# A nanobody at the helices and loops of a bacterial nucleotide pyrophosphohydrolase

The starting design was a nanobody that met its target, a bacterial nucleotide pyrophosphohydrolase, with all three CDR loops and part of its framework.

Target: MNKLAQTCHAIAVEKGFWDKERNIGEALMLIVTELAEAMEAHRKQDKENFNEEIADSFIRLLDLCGGLGIDIEAEIDKKSQKNKGRPYKHGKIC

Starting nanobody: QVQLVESGGGLVQVGGSLRLSCVVSGSISSSYNLGWYRQAPGKRREMVADINIDGNAYYAGSVKGRFTISRDNAKKTSYLQMNNVKPEDTGVYYCRLGDGNFYWGQGTQVTVSS

All structures and outcomes here were computed, and none was measured in an assay. Numbering is sequential along each chain.

CDR1 and CDR3 hydrogen-bonded to the target's backbone from G66 to G69, where a helix gives way to a loop. CDR2 lay along the helix carrying the target's Q6, H9, A10 and V13, while the framework met its W18 to E21 loop. Each step edited the nanobody's working design, the best so far.

## CDR1 and CDR3 at the helix end

Taken on its own, R96→A in CDR3 appeared to disfavor predicted binding. The arginine had hydrogen-bonded to the backbone of target G67, which alanine's side chain cannot do. The variant could not be placed reliably, so that explanation is an inference.

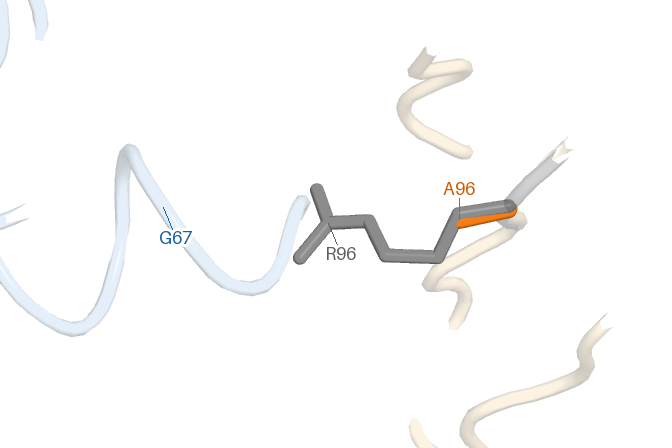
R96→A near target G67, overlaid on the earlier pose, with the old side chain gray, the new one orange and the target blue. The close-ups each come from a single predicted structure, whose polar contacts are dashed; only those that persist from model to model count as bonds in the text.

With G98→N, also in CDR3, predicted binding came out weaker than for the working design. Glycine had only grazed target L68 and G69. Asparagine may have been too large or polar for the spot, though its placement was uncertain.

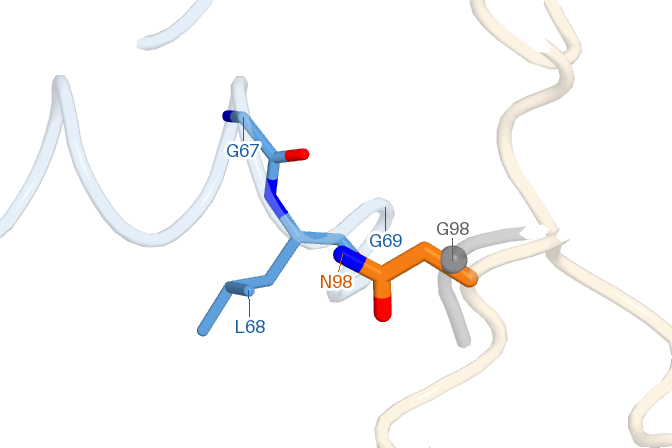
G98→N overlaid on the earlier pose, by target G67, L68 and G69.

The next step, N33→F in CDR1 with F102→M in CDR3, reduced modelled affinity. N33 had hydrogen-bonded to the backbone of target G66 and rested against G69, while F102 lay on I24 and L68. No dependable arrangement emerged, and neither edit could be blamed separately.

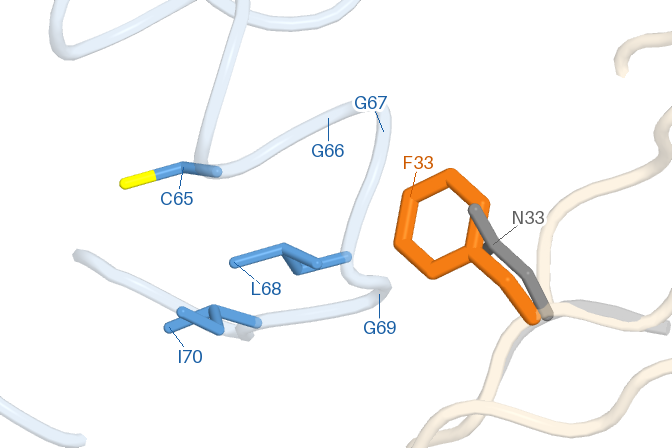
N33→F overlaid on the earlier pose, by target C65 to I70.

Alone, N33→M also appeared to disfavor computed binding, leaving the docking uncertain. Methionine has no amide to offer target G66, which may explain the decline.

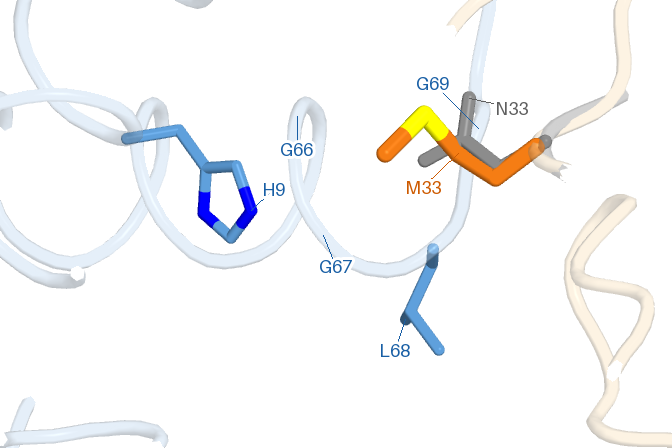
N33→M with target H9 and G66 to G69.

With N33→H and CDR2's N56→Q, binding was expected to be weaker. N56 had touched and hydrogen-bonded to target Q6. Both replacements can form hydrogen bonds, but with a different reach or shape. The complex was too uncertain to show which mattered.

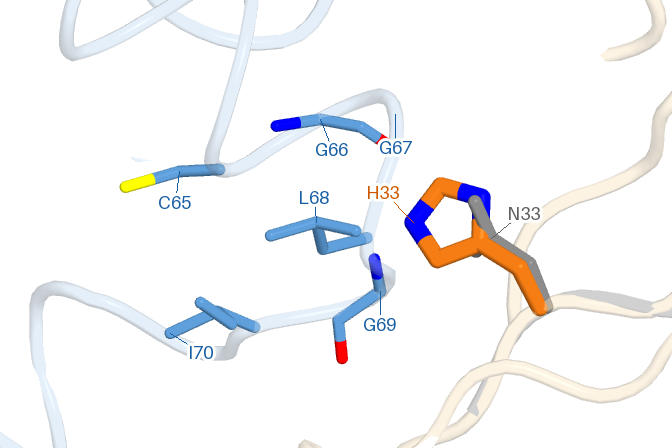
N33→H overlaid on the earlier pose, by target C65 to I70.

S31→R in CDR1 was neutral for predicted affinity. Serine's hydrogen bond to the backbone of target G69 gave way to contact and a salt bridge with D71, apparently an even trade. The starting sequence remained the working design.

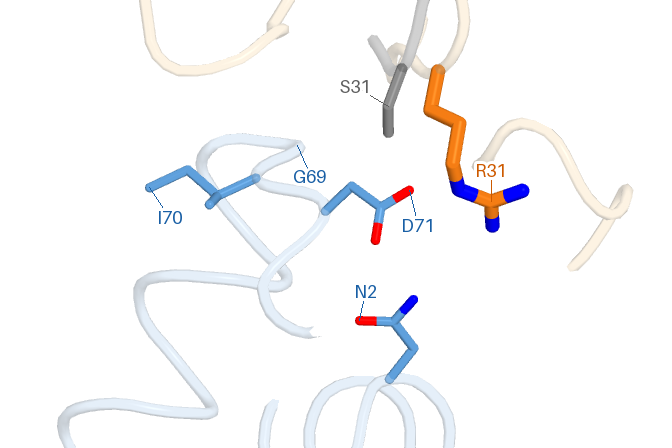
S31→R with target N2, G69, I70 and D71.

By itself, N101→T in CDR3 appeared to favor modelled binding, and it was carried forward. Asparagine had no consistent partner, whereas threonine brushed target I24 and L68. The nanobody's F102 gained contact with target W18, while G100 lost its backbone hydrogen bond to L68. These mixed changes did not clearly explain the gain.

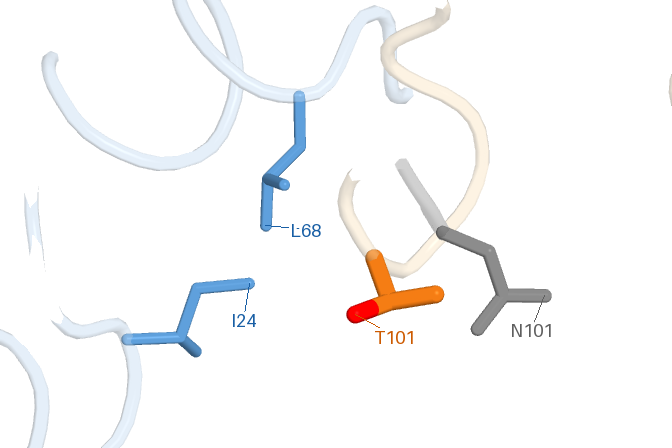
N101→T with target I24 and L68.

With N33→L, predicted binding came out weaker. In this working design, N33 hydrogen-bonded to the backbones of target G66 and G67, and leucine merely leaned on G67. The nanobody's G100 regained its bond to L68, but that was not enough. Since leucine is close to asparagine in size, the missing amide was the likely cost.

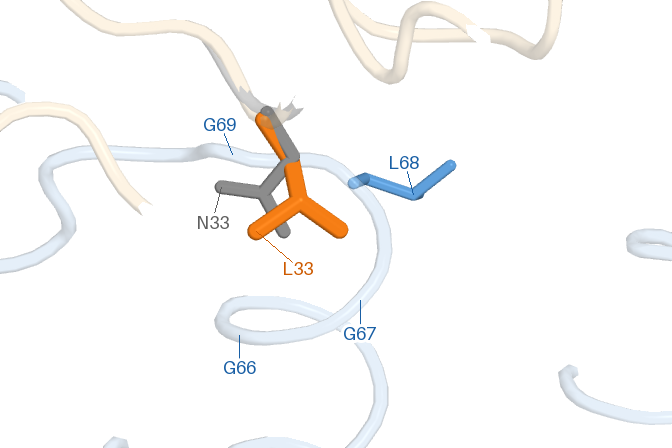
N33→L with target G66 to G69.

T101→M left computed affinity about unchanged, so threonine stayed. Methionine skimmed target L68 but no longer I24, and the nanobody's G100 recovered its backbone bond to L68. The longer side chain seemed to add little.

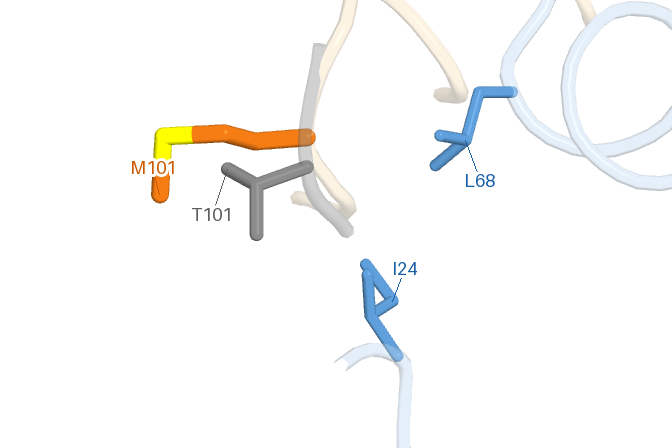
T101→M with target I24 and L68.

On its own, G98→A appeared to favor predicted binding and joined the working design. Where glycine had made glancing contact, alanine settled against target L68. The nanobody's G100 regained its bond to L68, though F102 lost touch with W18. A methyl group plausibly suited this hydrophobic neighbor better than the larger, polar asparagine tried earlier.

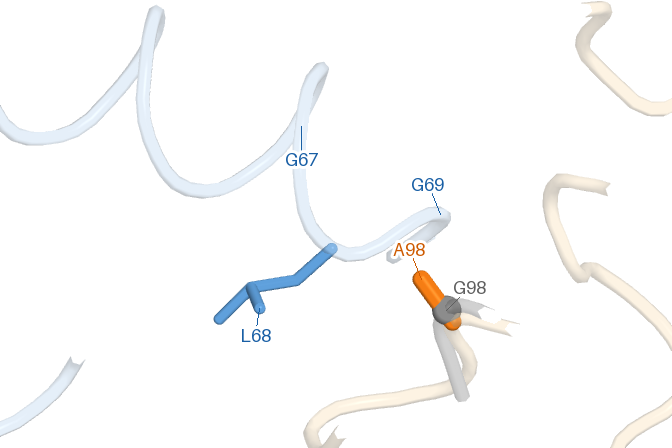
G98→A with target G67, L68 and G69.

With S31→Y and G100→K, modelled binding came out about equal, and neither was kept. Tyrosine traded serine's hydrogen bond for contact along target G69, I70 and D71. Lysine preserved the bond to L68, which runs through the backbone. Elsewhere, the nanobody's F102 regained target W18, but N33 lost its bond to G67 and D99 its bond to L68.

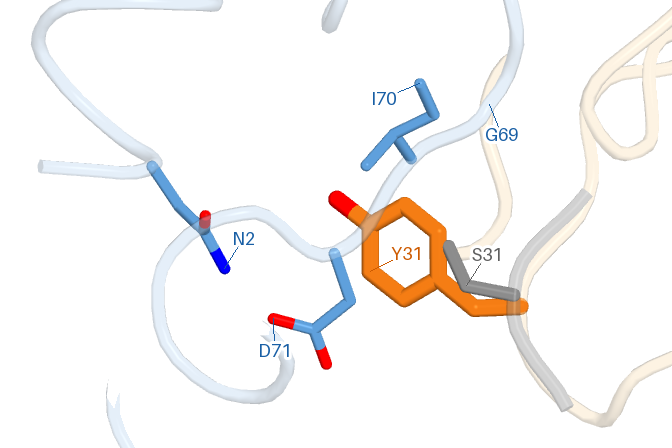
S31→Y with target N2, G69, I70 and D71.

R96→E sharply reduced predicted affinity and left no trustworthy placement. Arginine only grazed target G67 in this working design, so its contacts did not explain so large a drop. A negative charge may sit badly near the carbonyl oxygens at a helix end, or arginine may help shape CDR3.

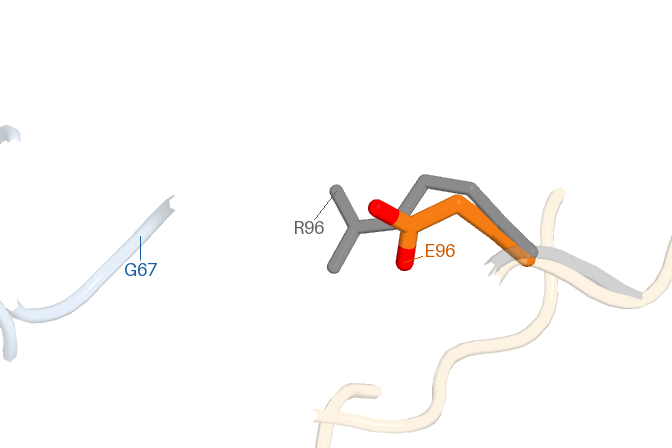
R96→E overlaid on the earlier pose, by target G67.

## CDR2 on the helix face, and CDR3 beside L68

Taken together, Y58→S in CDR2 and G100→M appeared to disfavor computed binding. Tyrosine had covered target H9, A10 and V13, and serine kept only V13. Methionine brushed I24, and the position's backbone bond to L68 disappeared. The nanobody's D50 gained a hydrogen bond to target H9, but R45 and E46 lost salt bridges to E21 and K20, and R44 approached the like-charged K20. The cost could not be assigned to either edit.

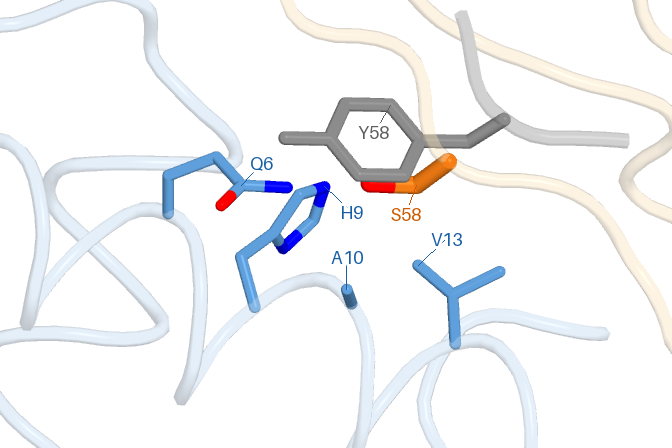
Y58→S with target Q6, H9, A10 and V13.

With Y58→S and the reversal A98→G, predicted binding came out about equal, and the working design stood. Serine touched target V13 and now hydrogen-bonded to Q6, while glycine only skimmed G67 to G69. The nanobody's D50 again bonded to target H9, though E46 lost its salt bridge and G100 its backbone bond. The new polar contacts may have offset the losses.

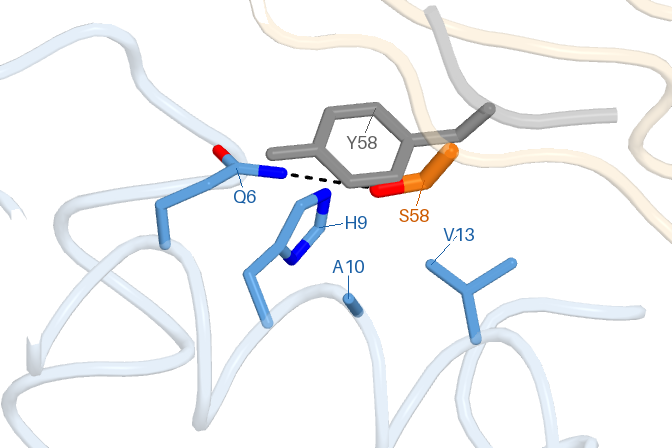
Y58→S beside target Q6, H9, A10 and V13.

D99→Q with F102→L enhanced modelled affinity, and both were carried forward. Glutamine kept the backbone bond to target L68 while removing a negative charge. Leucine retained phenylalanine's contacts with I24 and L68 but gave up one with R22. The nanobody's R96 recovered its bond to target G67 as N33 lost its own. Less charge or a better hydrophobic fit might have helped, but neither edit was tested alone.

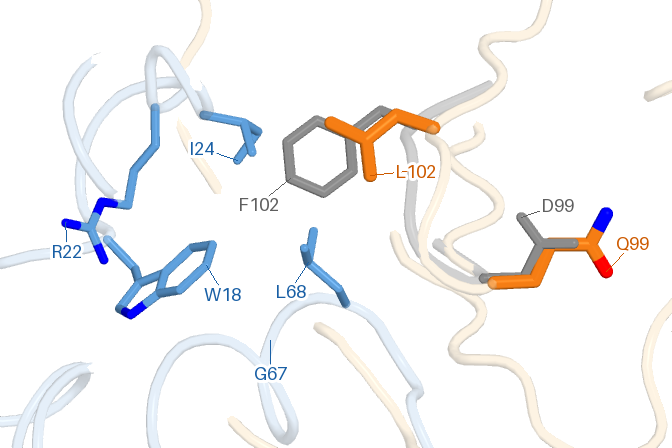
F102→L and D99→Q with target W18, R22, I24, G67 and L68.

Taken on its own, Y58→G appeared to disfavor predicted binding. The ring's coverage of target H9, A10 and V13 shrank to a faint touch on V13, although the nanobody's N33 regained its bond to G67. Glycine offers neither tyrosine's broad surface nor serine's hydroxyl, which probably explains the decline.

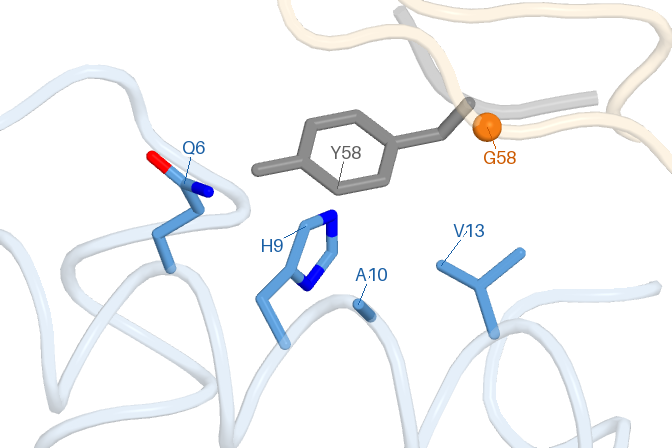
Y58→G with target Q6, H9, A10 and V13.

With Y59→W in CDR2, computed binding came out about equal, and the edit was not kept. Both rings scarcely reached target V13, so the extra bulk seemed to go unused. The nanobody's M47 gained contact with V13, while N56 stopped resting against Q6.

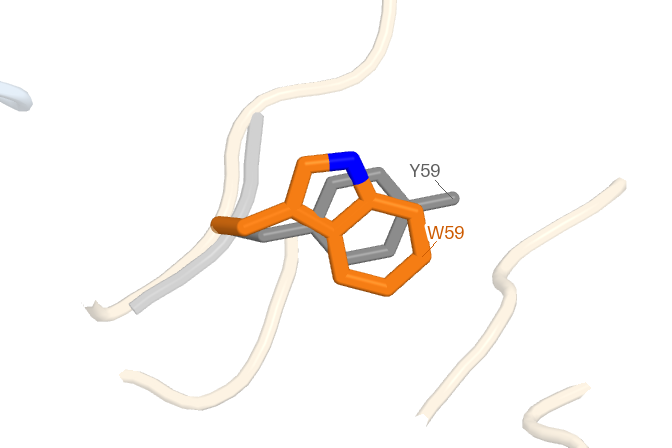
Y59→W, with no target residue close enough to be drawn.

## What this target wants

The best design carried G98→A, D99→Q, N101→T and F102→L. Its predicted binding was far better than the start's, with moderate confidence in the modelled interface.

Final nanobody: QVQLVESGGGLVQVGGSLRLSCVVSGSISSSYNLGWYRQAPGKRREMVADINIDGNAYYAGSVKGRFTISRDNAKKTSYLQMNNVKPEDTGVYYCRLAQGTLYWGQGTQVTVSS

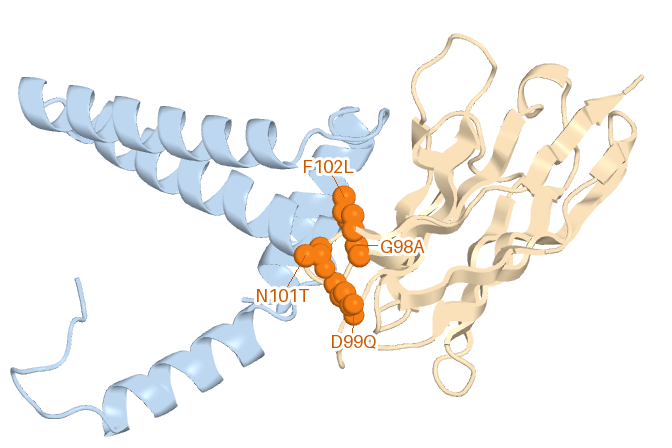
The final complex, with the target pale blue, the nanobody pale orange and the changed side chains as orange spheres.

At the helix end, the predictions favored side chains that hydrogen-bond to the target's backbone: nanobody N33 to G66, and R96 to G67. Every variant replacing either fared worse, especially the one with glutamate at 96.

Around target L68 and I24, they favored a small nonpolar alanine at nanobody position 98, rather than asparagine, and threonine or methionine at 101. Glutamine at 99 and leucine at 102 were favored as a pair, with the backbones of 99 and 100 bonding to L68.

On the helix face, the predictions favored nanobody Y58 over glycine, while serine broke even in only one pairing. N56 supplied a hydrogen bond to target Q6, and larger side chains at 31 and 59 brought no clear gain.

The unedited framework held the target's loop, with R45 and E46 forming salt bridges to E21 and K20, M47 lying against W18, and W104 against E21. Those contacts appeared in the final model, but no step tested them directly.